The target is large ribosomal subunit protein eL33.

Target sequence: MKGKILSYRRGRRKQNVNQMLIEVENVTSKEDAEKLVGKKLVWETPGGREIKGELIAVHGGKGVLRAKFERNLPGQSITTFVEIEG

Starting nanobody, numbered sequentially along its chain: QVQLVESGGGSVQPGGSLRLSCVVSGYTQSYYFVGWFRQVPGKGLEWVSGIYIDDGETYYADSVKGRFTISQDNAKNTVYLQMNSLKPEDTAMYYCAALLYDERLGRWEYYWGKGTQVTVSS

Predicted structure:
């Protein structure tokens, strides 16, 4: 399944790292989003490398989740899609 | 119904400064993110900076950190991008975009302005 990278959002402690807000296809409620916490995801760079991440928390009540990636994603990732382990 | 209008682009020599403005109208919800993006002809769109309107948190691409500052004036529904120490590689069409929840579509969407050109050259 796919998700759209919406924006950066700093995590709870703000000491660490750009987390990303992900809008997951066909997920529109908090209840459905909660089922996806813990799933792995991958963003592919323009050069073909993969950057791996994980859905770590629900954000809001409209099917958006926070993701943490193994390294910061570049700005060109915003508005692009990630592949979510299904 | 939502409209975004950029202004403030122009030509400047390397090391110069410009201030872009983005006026957002037609949106009634209090929570949204406004971002600046740029595009060089023949290349992909690049996010530059953004601000969450509700809490004022700001974000910058690594390529512009320390040189660009995003800010807001909520009374004017306006977001600014102060661009200092401009370089030739900053030359691009600059777009503002608002991330809004579209009730009709049931999802978050970016709504785009028409862009304002920034040219940095001697």
């Amino acid at each position: 399944m796919k998700g759209k990278i919406l924006s950066y959002r700093r995590g709870r402690r703000k000491q660490n790292v750009n987390q990303m807000l992900i809008e997951v296809e066909n997920v529109t409620s908090k209840e459905d989003a909660e089922k996806l916490v813990g799933k792995k995801l991958v963003w592919e760079t323009p050069g073909g490398r993969e950057i791996k991440g994980e859905l770590i928390a629900v954000h809001g009540g409209k099917g958006v989740l926070r993701a943490k990636f193994e390294r910061n994603l570049p700005g060109q990732s915003i508005t692009t899609f990630v592949e979510i382990e299904g | 119904q939502v409209q975004l209008v950029e202004s403030g682009g122009g030509s400047v020599q390397p090391g110069g400064s410009l201030r872009l403005s983005c006026v957002v109208s037609g949106y009634t919800q209090s929570y949204y993110f406004v971002g600046w993006f740029r595009q060089v002809p023949g290349k992909g769109l690049e996010w530059v900076s953004g601000i969450y309107i509700d809490d004022g948190e700001t974000y910058y691409a690594d390529s512009v950190k320390g040189r660009f500052t995003i800010s807001q004036d909520n009374a004017k529904n306006t977001v600014y991008l102060q661009m200092n120490s401009l370089k030739p590689e900053d030359t691009a069409m600059y777009y503002c975009a608002a991330l809004l929840y579209d009730e009709r579509l049931g999802r978050w969407e970016y709504y785009w302005g028409k862009g304002t050109q920034v040219t940095v050259s001697s």

All structures here, and all verdicts on whether a swap helps, hurts or preserves binding, are computed rather than measured.

## Variant 1: Tyr59Val

The binder's Tyr59, in CDR2, lies against target Tyr8, Arg9 and Arg10 and hydrogen-bonds to the Arg10 backbone. What does Tyr59Val do?

Result: Computed binding goes down sharply, and the starting design remains the incumbent, the best so far. The variant cannot be placed reliably on the target. Valine probably lacks the reach to cover this stretch, and its side chain cannot hydrogen-bond.

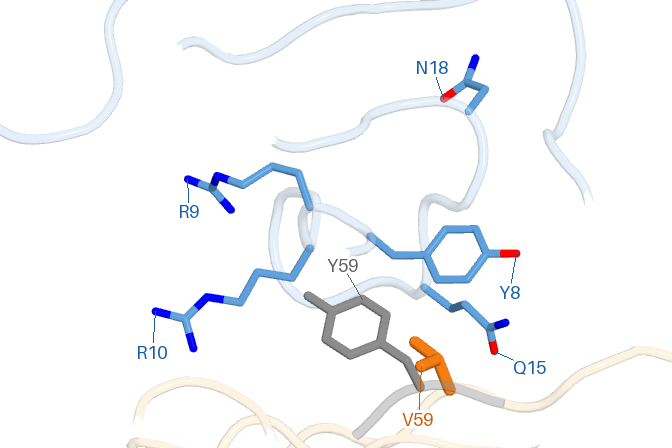
Tyr59Val, with the old side chain in gray, the new one in orange and target residues, including Tyr8, Arg9 and Arg10, in blue. Here and below, any dashes link polar atoms that lie close in one sampled model; the text follows the consensus of the predictions, so the two can differ.

## Variant 2: Tyr59Lys, Leu99Phe

Tyr59Lys puts a flexible, positive side chain at the same site, while Leu99Phe enlarges a CDR3 residue resting on target Leu6. How does the pair fare?

Result: It is predicted to bind far more weakly than the incumbent, and no dependable pose emerges. Lysine may be repelled by target Arg9 and Arg10, or phenylalanine may crowd Leu6; their effects cannot be separated.

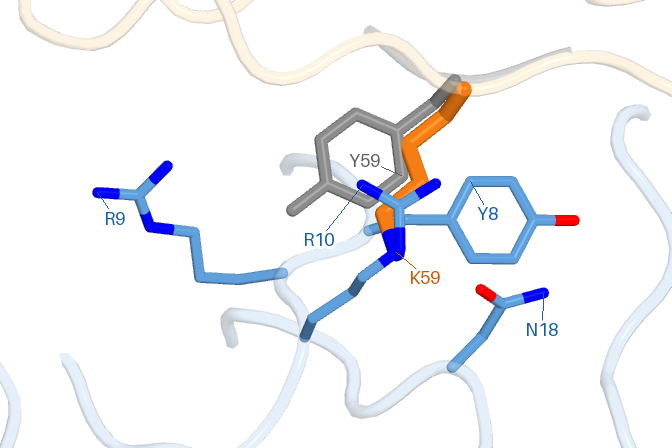
Tyr59Lys, laid onto the earlier design's pose, beside target Tyr8, Arg9 and Arg10.

## Variant 3: Tyr52Phe, Leu99Gln, Tyr101Asn

The binder's Tyr52, in CDR2, hydrogen-bonds to target Ser7 and the Tyr8 backbone and leans on Arg9. In CDR3, Leu99 meets target Leu6, and Tyr101 meets target Lys62. What follows from Tyr52Phe, Leu99Gln and Tyr101Asn?

Result: A large predicted loss leaves the incumbent in place. The new contacts are too uncertain to describe. Removing the hydroxyl at 52 could be costly, as could trading the CDR3 packing surfaces for polar amides.

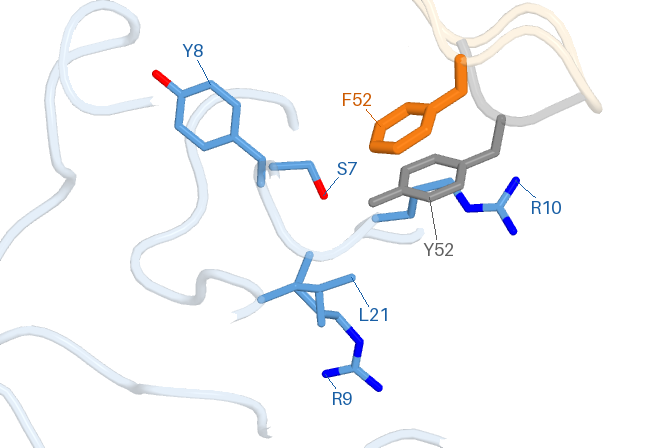
Tyr52Phe near target Ser7, Tyr8 and Arg9.

## Variant 4: Tyr52Glu

Tyr52Glu replaces the binder's ring against target Ser7, Tyr8 and Arg9 with an acid. How does a negative charge do beside that arginine?

Result: The swap is predicted to weaken binding greatly and is dropped. No convincing complex is modelled. Charge attraction apparently cannot stand in for the shape and hydrogen bonding of tyrosine.

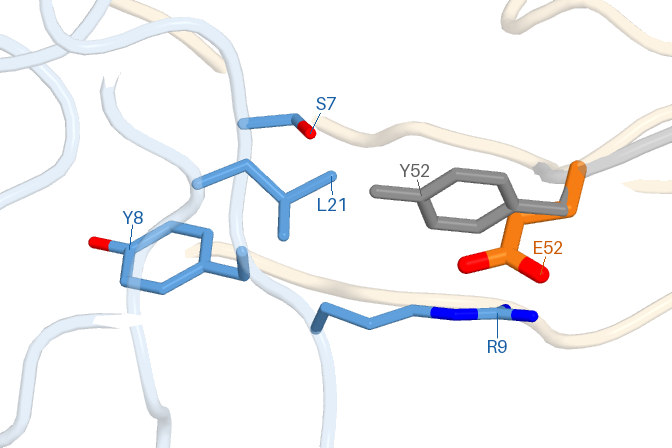
Tyr52Glu, overlaid on the earlier design's pose, with target Ser7, Tyr8 and Arg9.

## Variant 5: Tyr52Arg, Thr58Phe

Tyr52Arg brings a positive charge to the position that touches target Arg9. Thr58Phe alters a CDR2 residue whose backbone hydrogen-bonds to target Arg10. What is their joint effect?

Result: Computed binding falls far below the incumbent's, with no trustworthy pose. Repulsion between arginines is plausible, but the opposite charge also did badly, so losing the tyrosine is the simpler inference. The binder's new Phe58 may contribute too.

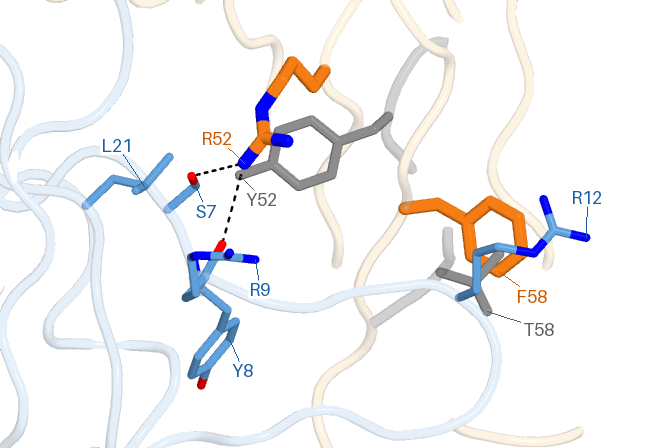
Tyr52Arg and Thr58Phe with target Ser7, Tyr8, Arg9 and Arg12.

## Variant 6: Phe33Tyr, Tyr52Val, Glu103Ile

Phe33 in CDR1 sits against target Ser7, which the binder's Tyr52 also contacts. Glu103 in CDR3 forms a salt bridge with target Lys62. What happens with Phe33Tyr, Tyr52Val and Glu103Ile?

Result: The variant is predicted to bind much more weakly and is set aside. Its placement is unresolved. The missing Tyr52 is again a suspect, although the added hydroxyl at 33 and the lost charge at 103 could also matter.

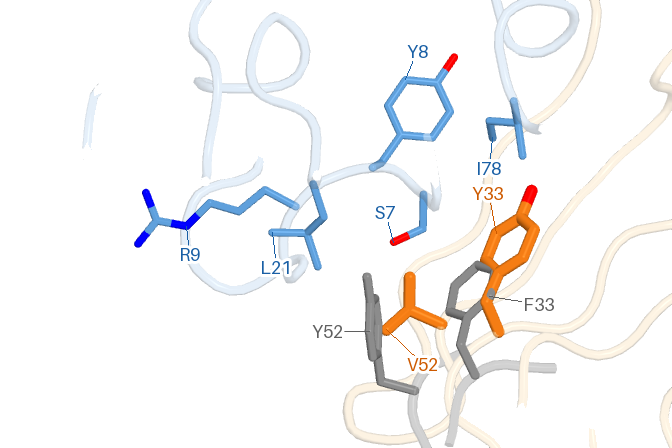
Tyr52Val and Phe33Tyr near target Ser7, Tyr8, Arg9 and Ile78.

## Variant 7: Tyr52Glu, Arg107Glu, Trp108Tyr

In CDR3, Arg107 grazes target Glu23. Its neighbour Trp108 rests on target Leu6 and Glu23 and uses its backbone to hydrogen-bond to Lys4 and Glu23. What if Arg107Glu and Trp108Tyr accompany Tyr52Glu?

Result: Computed binding goes down, so the starting design stays. The drop is milder than with Tyr52Glu alone, hinting that one or both CDR3 swaps compensate in part. Without a reliable pose, contacts cannot say how.

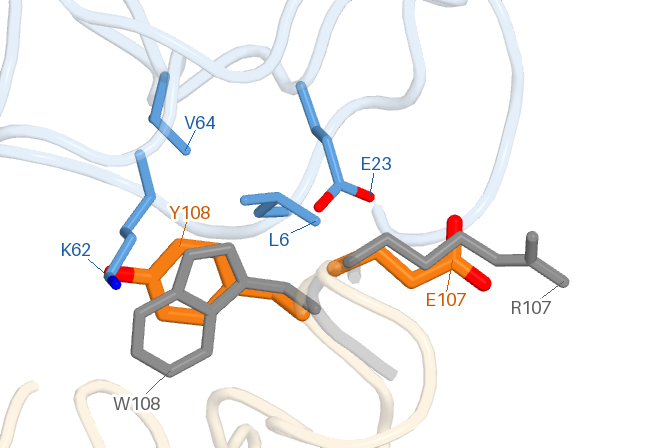
Trp108Tyr and Arg107Glu with target Leu6, Glu23, Lys62 and Val64.

## Variant 8: Trp108Phe

Trp108Phe keeps an aromatic binder residue over target Leu6 and Glu23 but makes it smaller and less polar. Which way does the prediction move?

Result: Computed binding goes up, and this variant becomes the incumbent. Phe108 keeps that packing and its backbone hydrogen bond to target Glu23, and now also meets target Lys62 and Val64. The smaller ring probably settles better among these side chains. The gain comes despite losing the hydrogen bond to target Lys4 and the salt bridges from binder Glu57 to target Lys14 and binder Glu103 to target Lys62.

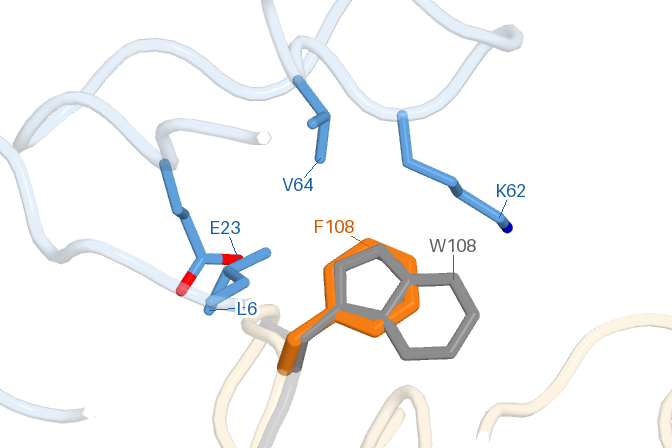
Trp108Phe among target Leu6, Glu23, Lys62 and Val64.

## Variant 9: Tyr52Glu, Tyr59Gln

With Phe108 carried forward, the binder's Tyr52 and Tyr59 still line target Ser7 through Arg10. How do Tyr52Glu and Tyr59Gln compare with those rings?

Result: The predicted loss is large, and neither swap is kept. No bound arrangement is clear. Both new side chains can hydrogen-bond, which suggests that polarity alone is not enough here.

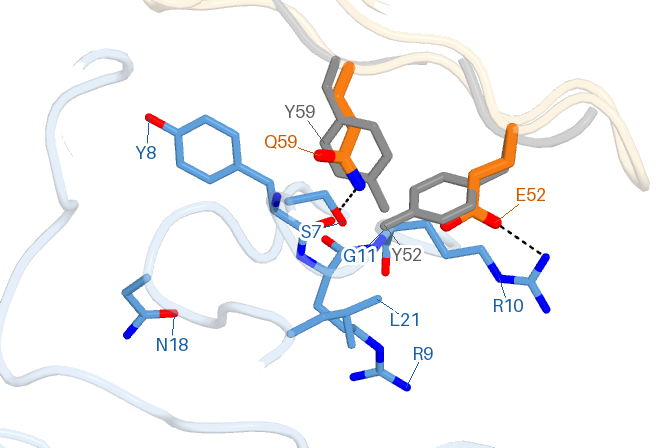
Tyr59Gln and Tyr52Glu along target Ser7, Tyr8, Arg9 and Arg10.

## Variant 10: Tyr52Phe, Tyr59Pro, Tyr101Phe

Tyr52Phe and Tyr101Phe remove hydroxyls from binder rings that touch target Arg9 and Lys62, respectively. Tyr59Pro replaces the ring lying along target Tyr8 through Arg10. What comes of the combination?

Result: It scores far below the incumbent in predicted binding and yields no credible pose. Proline may distort the CDR2 backbone as well as remove packing, so the cost of either missing hydroxyl is unknown.

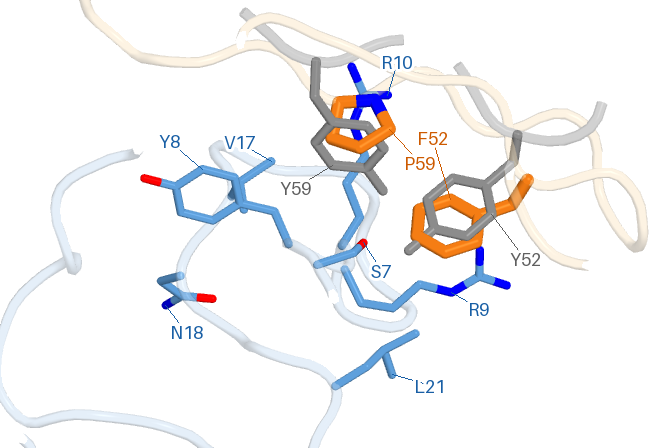
Tyr52Phe and Tyr59Pro beside target Ser7, Tyr8, Arg9 and Arg10.

## Variant 11: Tyr110Leu

Tyr110 in CDR3 hydrogen-bonds to the backbone of target Leu6 and presses against target Ile78 and Thr79. What does Tyr110Leu change?

Result: Predicted binding weakens greatly, so the tyrosine stays. The variant's position on the target is uncertain. Leucine is hydrophobic, but this site probably needs the broad ring, its hydroxyl or both.

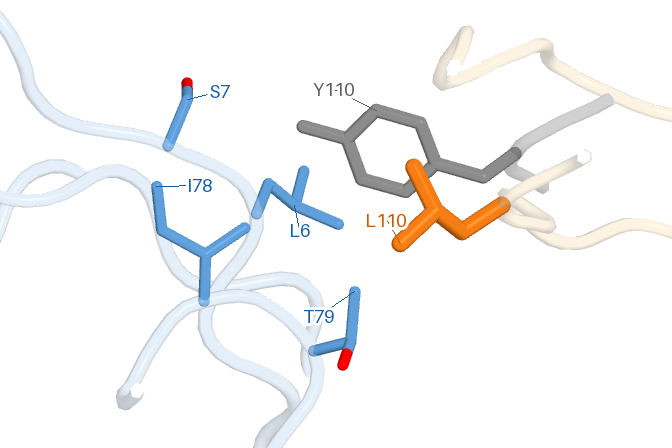
Tyr110Leu with target Leu6, Ser7, Ile78 and Thr79.

## Variant 12: Phe33Ile, Phe108Leu

The binder's Phe33 contacts target Ser7, and its Phe108 sits among target Leu6, Glu23, Lys62 and Val64. What happens when Phe33Ile and Phe108Leu make both aliphatic?

Result: Computed binding drops steeply, and the incumbent holds. There is no firm pose to inspect. Leucine may fill the site at 108 less well than a ring, or isoleucine's branching near the backbone may fit poorly at 33.

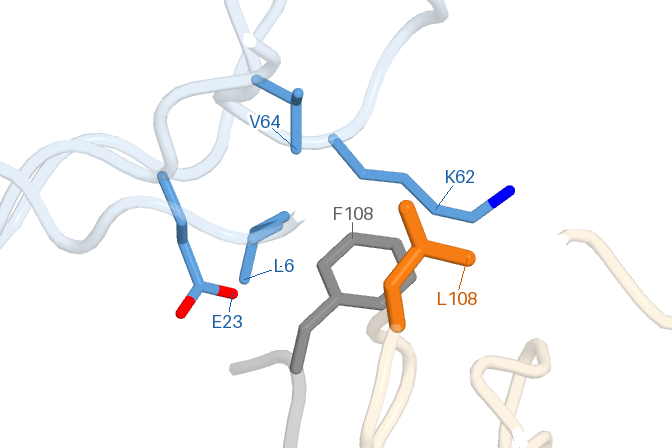
Phe108Leu near target Leu6, Glu23, Lys62 and Val64.

## Variant 13: Tyr59Phe

Tyr59Phe keeps the binder's ring beside target Tyr8, Arg9 and Arg10 and removes the hydroxyl that can bond to the Arg10 backbone. How does the design respond?

Result: It is predicted to bind more weakly, and Tyr59 is retained. Phe59 still lies on target Tyr8 and Arg10 but loses the hydrogen bond and the Arg9 contact. Binder Thr58 also loses its backbone bond to target Arg10, while binder Glu57 gains packing there. The loss is smaller than with valine, suggesting that ring and hydroxyl each contribute.

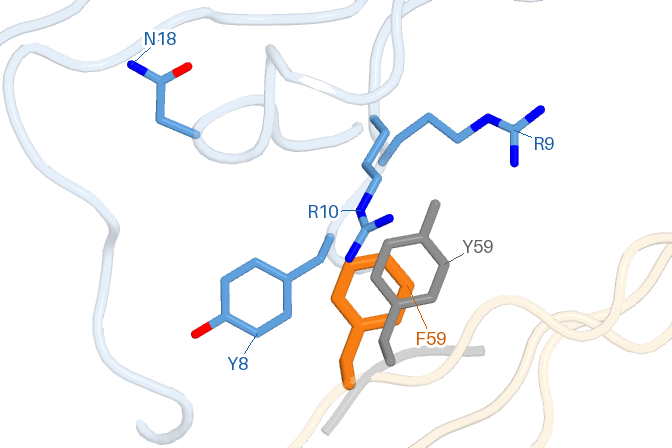
Tyr59Phe against target Tyr8, Arg9 and Arg10.

## Variant 14: Tyr31Phe, Tyr32Gln, Glu57Asp

Tyr31 and Tyr32 in CDR1 make no lasting contact with the target, while Glu57 in CDR2 forms salt bridges with target Arg9 and Arg10. What do Tyr31Phe, Tyr32Gln and Glu57Asp bring?

Result: They give a predicted gain, and all pass into the new incumbent. Asp57 keeps the same salt bridges, and Phe31 and Gln32 still lack steady contacts, so the contacts do not explain the improvement. A shorter, less mobile acid or a change in CDR1 shape might be responsible.

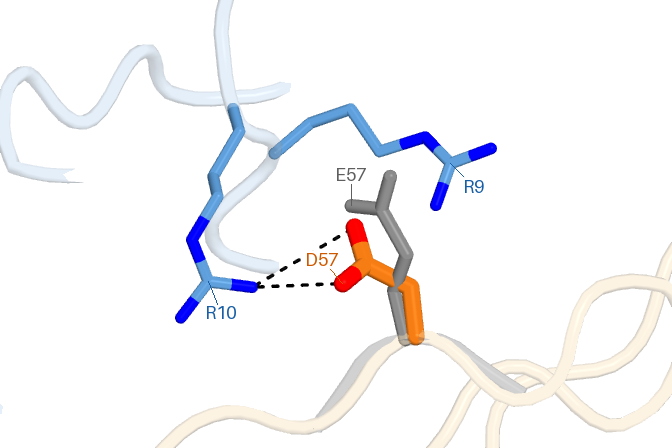
Glu57Asp beside target Arg9 and Arg10.

## Variant 15: Asp57Glu, Gly106Glu

Asp57Glu restores the binder's longer acid opposite target Arg9 and Arg10. Gly106Glu adds an acid where CDR3 just brushes target Thr28. Where does this leave the design?

Result: Computed binding is about unchanged, and the incumbent stays. Glu57 pairs only with target Arg10, Glu106 still only skims target Thr28, and the backbone of binder Phe108 gains a hydrogen bond to target Lys4. Either acid seems acceptable at 57, though the swaps could be offsetting each other.

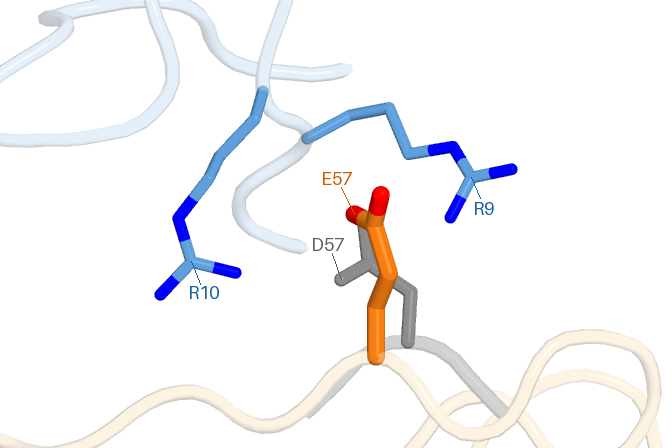
Asp57Glu with target Arg9 and Arg10.

## Variant 16: Tyr52Glu, Asp57Glu, Tyr110Phe

The binder's Tyr52 and Asp57 together engage target Ser7 through Arg10, while its Tyr110 bonds to the target's Leu6 backbone and covers Ile78 and Thr79. What is the effect of Tyr52Glu, Asp57Glu and Tyr110Phe?

Result: The set is predicted to weaken binding and is not kept. Glu52 hardly reaches target Tyr8 and Arg10, and Glu57 trades its salt bridges for packing on target Lys14. Phe110 touches target Lys4, Leu6, Ile78 and Thr79 but lacks the hydrogen bond.

Elsewhere, binder Asp55 and Tyr59 let go of target Arg9, binder Phe37 leaves target Ile78, and the backbones of binder Leu45 and Trp47 bond to target Gln76. Such scattered changes suggest that the nanobody shifts, perhaps because Tyr52 no longer anchors CDR2.

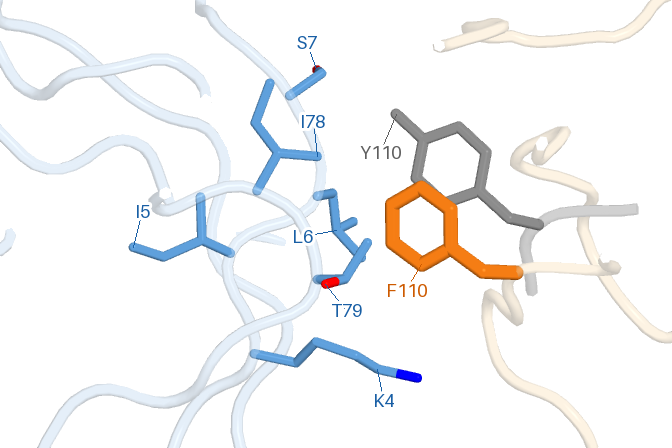
Tyr110Phe near target Lys4, Leu6, Ile78 and Thr79.

## Variant 17: Phe33Leu, Gly106Lys

Phe33Leu shrinks the CDR1 side chain lying on target Ser7, and Gly106Lys adds a positive charge where CDR3 lightly touches target Thr28. How does this variant compare?

Result: It is predicted to bind more tightly and becomes the incumbent. Leu33 and Lys106 make only glancing contact with target Ser7 and Thr28, respectively, but binder Arg107 now packs against target Glu23 and forms a salt bridge with it. Replacing the flexible glycine may steer its neighbour into place, though neither swap is tested alone.

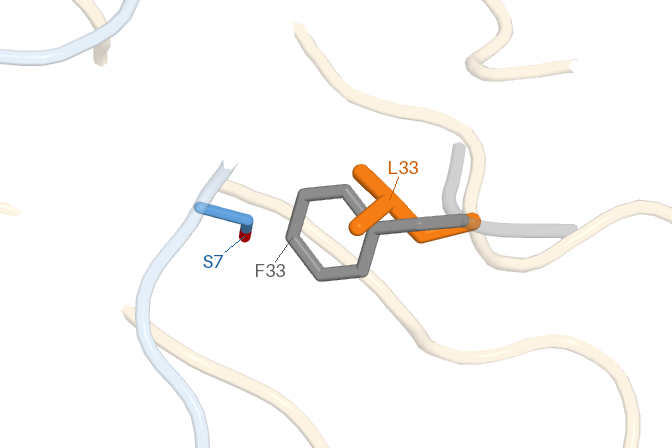
Phe33Leu beside target Ser7.

## What the predictions favor

The best design overall carries Tyr31Phe, Tyr32Gln, Phe33Leu, Glu57Asp, Gly106Lys and Trp108Phe. It scores far above the start in computed binding, and its interface is modelled with moderate confidence.

Final sequence: QVQLVESGGGSVQPGGSLRLSCVVSGYTQSFQLVGWFRQVPGKGLEWVSGIYIDDGDTYYADSVKGRFTISQDNAKNTVYLQMNSLKPEDTAMYYCAALLYDERLKRFEYYWGKGTQVTVSS

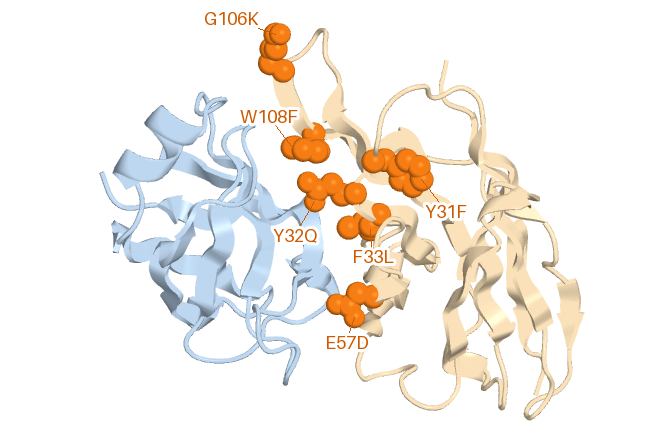
The whole final complex, with the target in pale blue, the binder in pale orange and side chains that differ from the start as orange spheres.

Along target Ser7 through Arg10, the predictions favor tyrosines at binder positions 52 and 59, which combine ring packing with hydrogen bonds to the target backbone. Acids at 55 and 57 complement target Arg9 and Arg10, and the backbone of binder Thr58 also holds Arg10.

Around target Leu6 and Ile78, they favor hydrophobic, mostly aromatic side chains: phenylalanine over tryptophan at binder position 108, and tyrosine at 110. Binder Leu99 covers target Leu6, Tyr101 meets target Lys62, and framework Phe37 and Trp47 rest on target Ile78, though none of these is tested alone. At the edge, binder Arg107 pairs with target Glu23 despite lying near the like charge of target Lys4.

The predictions argue against replacing the binder's Tyr52, even with an acid that matches the nearby arginines, against removing the ring or hydroxyl of Tyr59, and against leucine at 110. They leave more room for change at positions with little target contact, such as 31 to 33 and 106.